The starting design is a 65-residue minibinder that lays two helices and a loop against the urease accessory protein UreE from Bacilli, possibly represented here by a single domain.

Target sequence: MIIEEIQGNIANLTAEEKSKHIEKVYLENSDLVKRIQRVTTDHGTELGIRLRQPIDLQYGDILYQDETNMIVVDVNSEDLLVIQPRTLQEMGDIAHQLGNRHLPAQFTETEMLVQYDYLVEDLLKTLGIPYSHEDRKVNKAFRHIGHSHD

Starting binder: GDEFEYFYEDPKVNAFYYVLYRLKRALKKGASIEEVRKALAYFKSLFSDDFSEEELEEMAKEVFQ

The binder's first helix runs along the target's helix from L88 to N100 and reaches target loop residues F107 and E109. Its second helix sets Y42, F43, L46 and F47 against the target's L88 to H96 stretch. All structures and outcomes here are computed, not measured. Each candidate modifies the template, meaning the best design so far, and residues are the binder's unless assigned to the target.

Q: Does R22K/K29S strengthen the binder's hold on the target?

A: No, predicted binding gets weaker. In the first helix, K22 preserves arginine's contacts with target M91 and the E109 backbone, while S29 loses the salt bridge to target E109. That loss may be the cause, but neither substitution is tested alone.

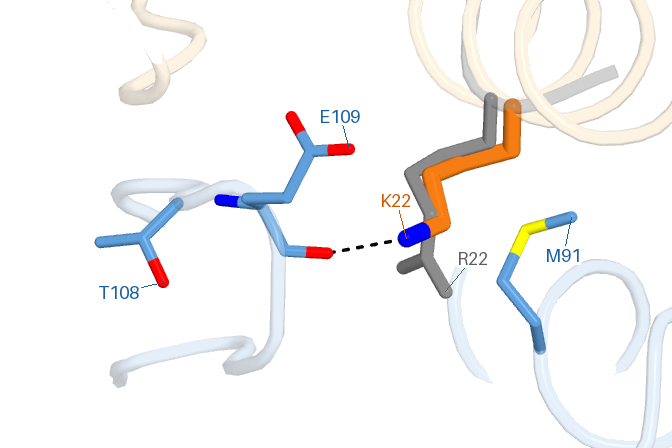
R22K is shown near target M91, T108 and E109, with the old side chain gray, the new one orange and target residues blue. In every panel, a dashed line is a polar contact in that particular model; only those that persist from model to model count as bonds in the text.

Q: After Y6F/K12V, how well does this binder bind?

A: About as well as before, by prediction. Without its hydroxyl, loop residue 6 gives up its hydrogen bond and packing with target R143. V12 leaves target N100 but still covers target G99, suggesting that the lost contacts are dispensable.

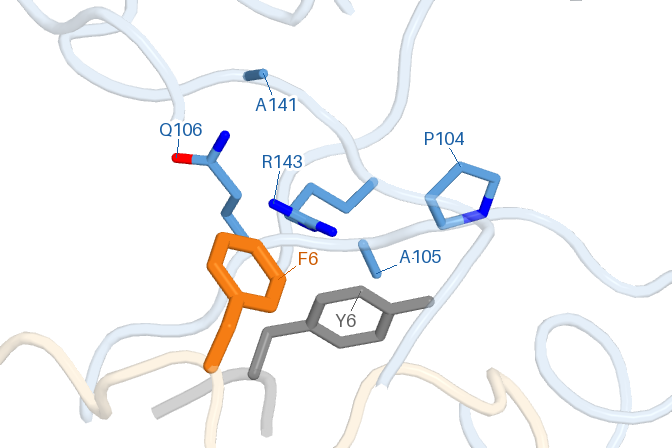
Y6F is shown with target P104, A105, Q106, A141 and R143.

Q: What happens to affinity when V19L is introduced?

A: Predicted affinity rises, and V19L joins the template. In the first helix, valine reaches only target M91, whereas leucine also meets target G92 and A95, although F43 loses touch with that methionine. The longer side chain probably fills space left open by the small glycine and alanine.

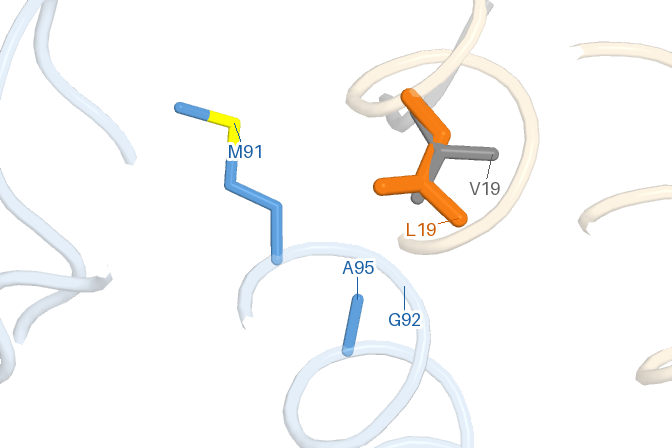
V19L is shown with target M91, G92 and A95.

Q: Might P11I/F43I make this a weaker binder?

A: Yes, it is predicted to be far weaker. In the template, P11 rests on target H102, and F43 on target L88 and G92. The candidate cannot be placed reliably, so its contacts offer no explanation.

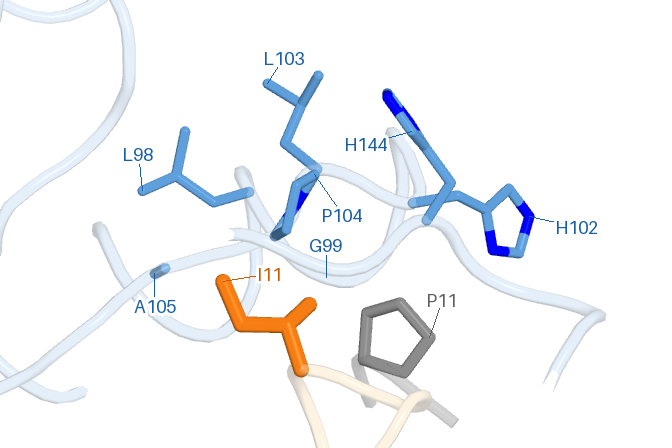
P11I is shown near target G99, H102, L103 and P104.

Q: Does F7S/F43L tighten the binder's grip?

A: No, modelled binding gets far weaker, again without a trustworthy arrangement. Loop residue F7 only grazes target H149 in the template, so suspicion falls on losing the F43 ring, whose flat face may suit target G92.

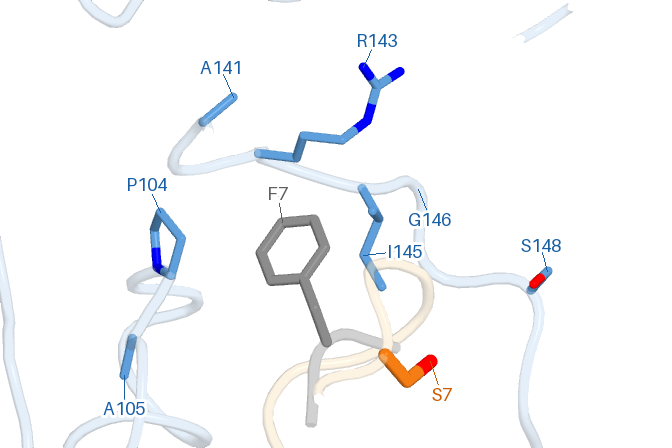
F7S is shown near target P104, A141, R143 and I145.

Q: How well does the binder bind after L46N?

A: Much less well, according to the prediction. Asparagine keeps the second helix's contacts with target H96 but replaces packing on target G92 with a hydrogen bond to its backbone. A polar amide seems a poor exchange for leucine's nonpolar cover.

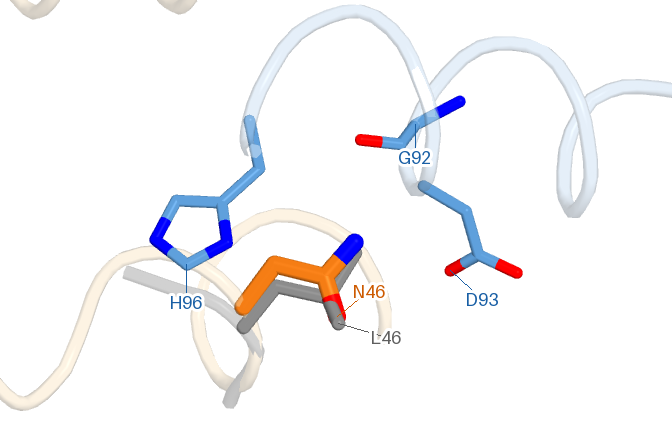
L46N is shown with target G92, D93 and H96.

Q: What happens to affinity with D10H/F47N?

A: Computed affinity falls sharply. Loop position 10 has no lasting target contact either way. N47 only brushes target H96, where phenylalanine packs, and D50 loses its hydrogen bond to that histidine, making F47N the likelier cause.

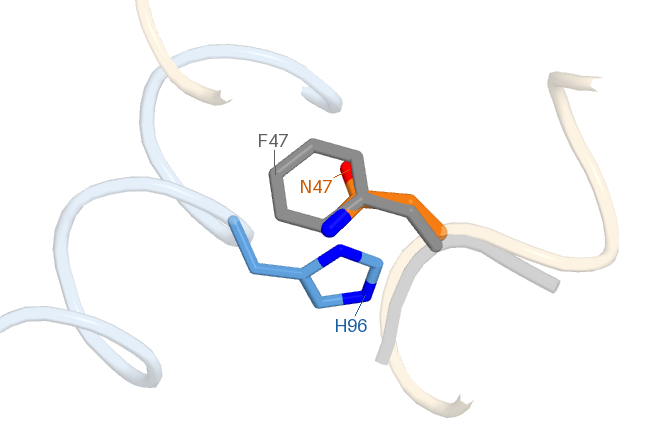
F47N is shown with target H96.

Q: Could you tell me whether E5D weakens the binder?

A: Not weaker, just equivalent in the prediction. E5 skims target K140 from the loop, and the shorter aspartate keeps the charge without a persistent contact. There is apparently little to lose.

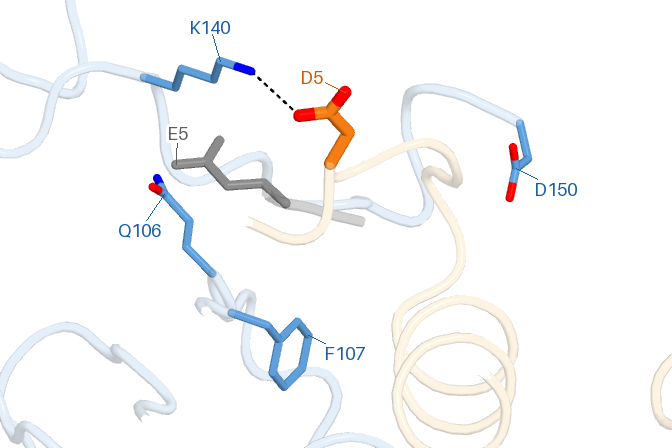
E5D is shown with target Q106, F107, K140 and D150.

Q: Does F47N alone strengthen binding?

A: No, predicted binding gets far weaker. Target H96 again loses the ring's packing and the hydrogen bond from D50. This substitution suffices without D10H, plausibly because a small amide cannot cover a histidine as an aromatic ring does.

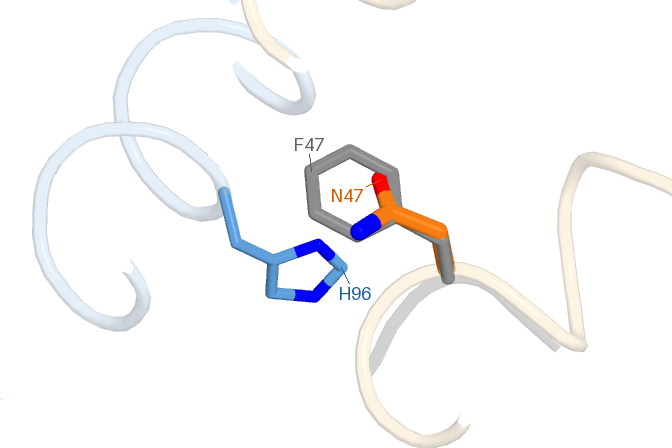
F47N is shown beside target H96.

Q: After D10T, how well does the binder hold on?

A: It is expected to hold about as well as before. Neither aspartate nor threonine engages the target consistently, so the charge here seems unimportant.

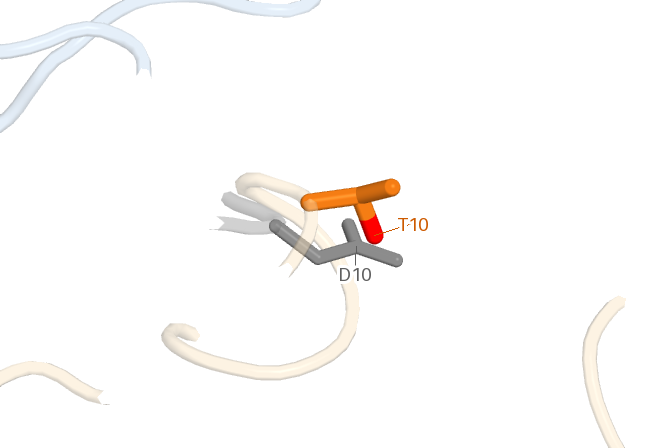
D10T is shown with no target residue close enough to draw.

Q: What does Y6F/F7Q do to affinity?

A: Predicted affinity holds steady. Position 6 loses a faint contact with target D150, and position 7 trades a glancing touch on target H149 for one on target A141. Neither appears to anchor this template.

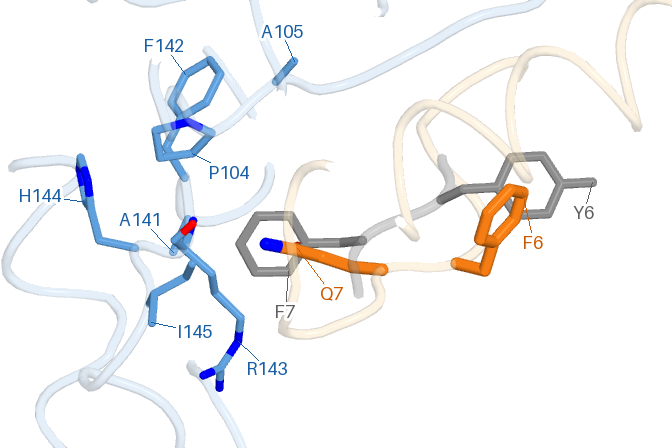
Y6F and F7Q are shown near target P104, A141, R143 and I145.

Q: I wonder, does F7D/D10N make the binder weaker?

A: No, the two are modelled as about equivalent. Neither new loop residue settles against the target. The hydrogen bond from D50 to target H96 also disappears, which suggests that lost packing matters more than that bond in F47N.

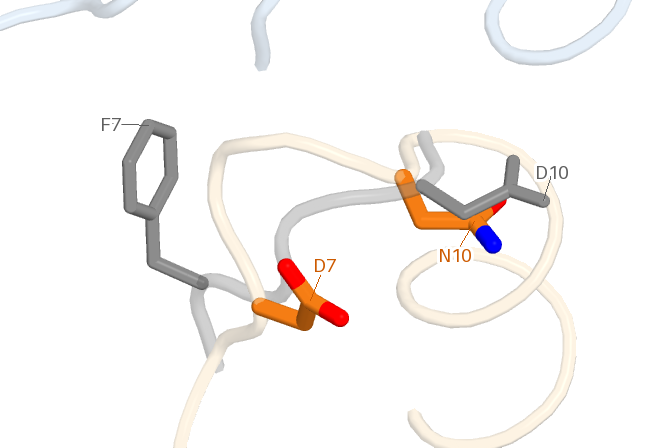
F7D and D10N are shown with the old binder laid onto the new pose and no target residue near enough to draw.

Q: Does Y18H strengthen the hold on the target?

A: No, computed binding gets weaker. From the first helix, tyrosine contacts target F107 and M112, while histidine retains only the phenylalanine. The smaller, more polar ring probably fills this hydrophobic patch less well, and a new hydrogen bond from R22 to the target's T108 backbone does not compensate.

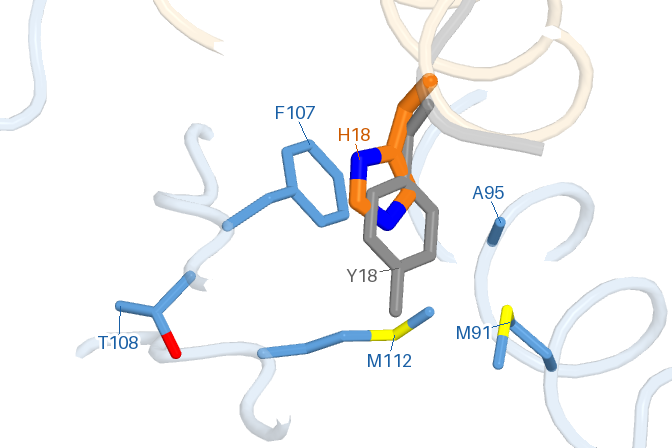
Y18H is shown near target M91, F107, T108 and M112.

Q: With K12A, how well does the binder bind?

A: Less well than before, by prediction. Lysine lies against target G99, which alanine scarcely reaches from the first helix. Since valine is tolerated alongside Y6F, sufficient bulk seems more important here than positive charge.

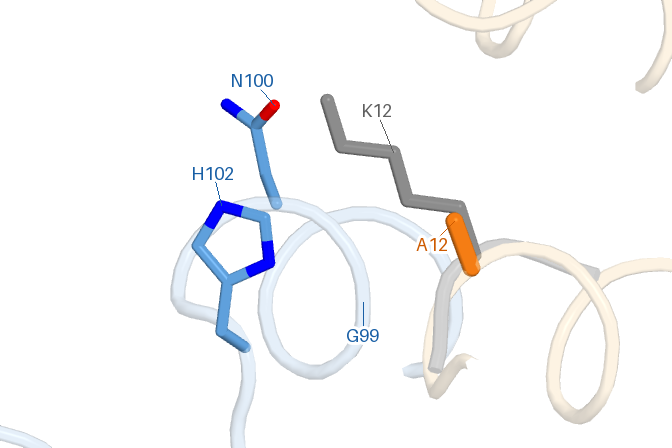
K12A is shown with target G99, N100 and H102.

Q: What happens to affinity when E5F/F43I is introduced?

A: Predicted affinity falls steeply, and no dependable binding position emerges. The template's E5 hardly meets target K140, whereas F43 covers target L88 and G92. Every candidate replacing F43 fares this way, implicating the ring, though each carries another substitution.

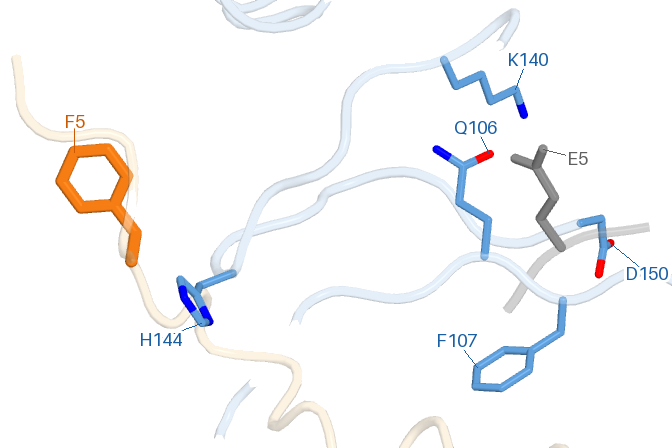
E5F is shown with the candidate laid onto the template's pose, near target Q106, F107 and K140.

Q: Would K12Y/Y18S make this a weaker binder?

A: Yes, far weaker in the prediction, with a placement too uncertain to read contacts from. Serine removes the ring that meets target F107 and M112, consistent with Y18H, but a bulky tyrosine near target G99 could also contribute.

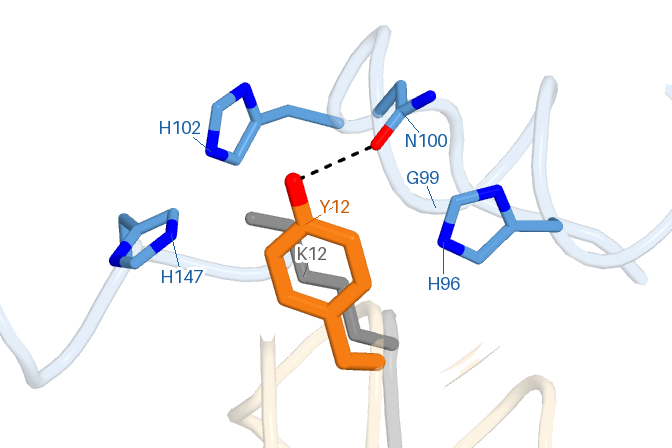
K12Y is shown near target H96, G99, N100 and H102.

Q: Does P11T/D50N strengthen binding?

A: Yes, predicted binding strengthens, and both substitutions enter the template. In the first helix, T11 keeps proline's contact with target H102 while packing against target G99 and hydrogen bonding to its backbone. In the second, N50 bonds to target N100 as well as H96, and D49 gains a bond to that histidine. Both new residues bring hydrogen bond donors, which may explain their joint benefit.

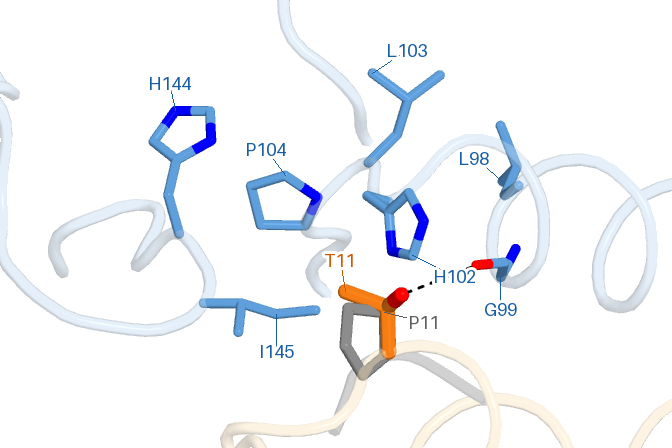
P11T is shown near target G99, H102, L103 and P104.

Q: After R22Q/A39D, how well does the binder bind?

A: Better than before, by prediction, so this becomes the template. Q22 keeps the hydrogen bond to the target's E109 backbone and moves its packing from target M91 to L88. In the second helix, D39 exchanges packing on target L88 for a hydrogen bond to target Q89.

The binder also shifts. E9 forms a salt bridge with target R143 and T11 bonds to the target's L103 backbone, while L19 leaves target A95 and K29 loses its salt bridge to target E109. That bridge thus seems dispensable in this arrangement, and neither substitution can be credited alone.

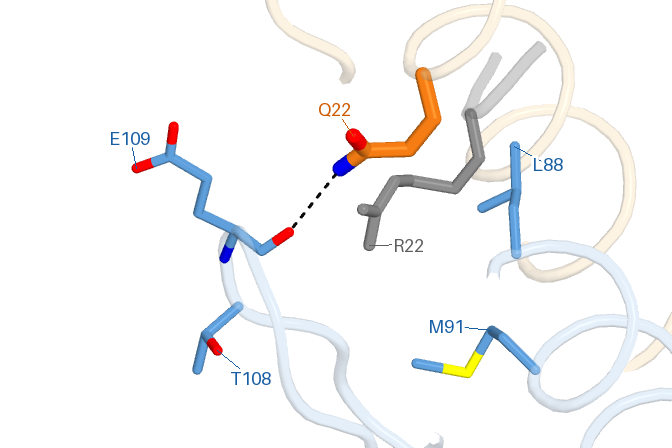
R22Q is shown with target L88, M91, T108 and E109.

Q: What happens to affinity when T11P is introduced?

A: Predicted affinity falls, so T11 stays. In the shifted template, threonine sits against target G99 and A105 and hydrogen bonds to the backbone of target L103 and A105. Proline, lacking both a hydroxyl and a backbone NH, simply rests on target H102 and L103. E9 also loses its salt bridge to target R143, and new packing by F4, A15 and Y18 apparently cannot offset these losses.

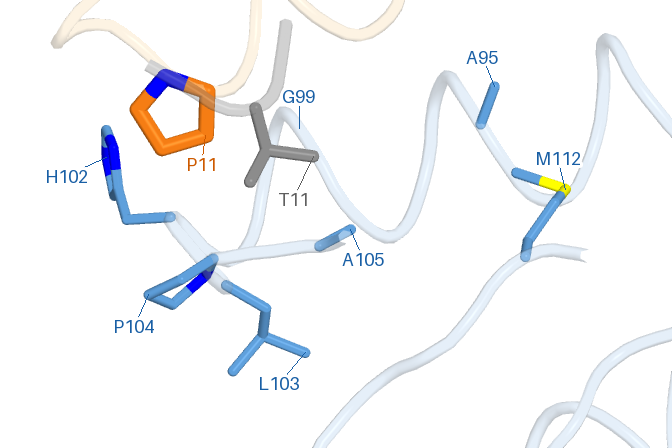
T11P is shown near target G99, H102, L103 and A105.

The best design overall carries P11T/V19L/R22Q/A39D/D50N and is predicted to bind far better than the start, with a confidently modelled interface.

Final binder: GDEFEYFYEDTKVNAFYYLLYQLKRALKKGASIEEVRKDLAYFKSLFSDNFSEEELEEMAKEVFQ

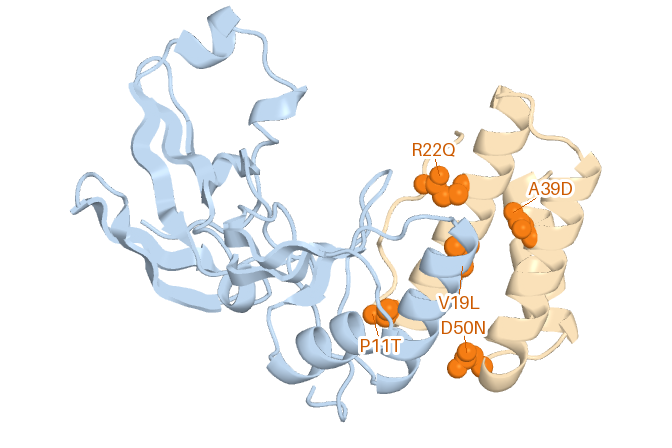
The whole final complex is shown with the target pale blue, the binder pale orange and side chains that differ from the start as orange spheres.

The predictions favor a binder that covers the target's helix with substantial nonpolar side chains: leucine at 19 and 46 around target G92, phenylalanine at 47 against target H96, and probably phenylalanine at 43 over target L88 and G92. They also prefer a large aromatic residue at 18 beside target F107, and more bulk than alanine at 12 against target G99.

Around this core, they favor hydrogen bonding groups. Threonine at 11 engages the target's loop backbone. With support only from paired substitutions, N50 suits target H96 and N100, Q22 the target's E109 backbone, and D39 target Q89. Loop positions 5, 6, 7 and 10 tolerate several substitutions with no predicted gain. The changes to avoid are shrinking the core side chains, making them polar, or putting proline at 11.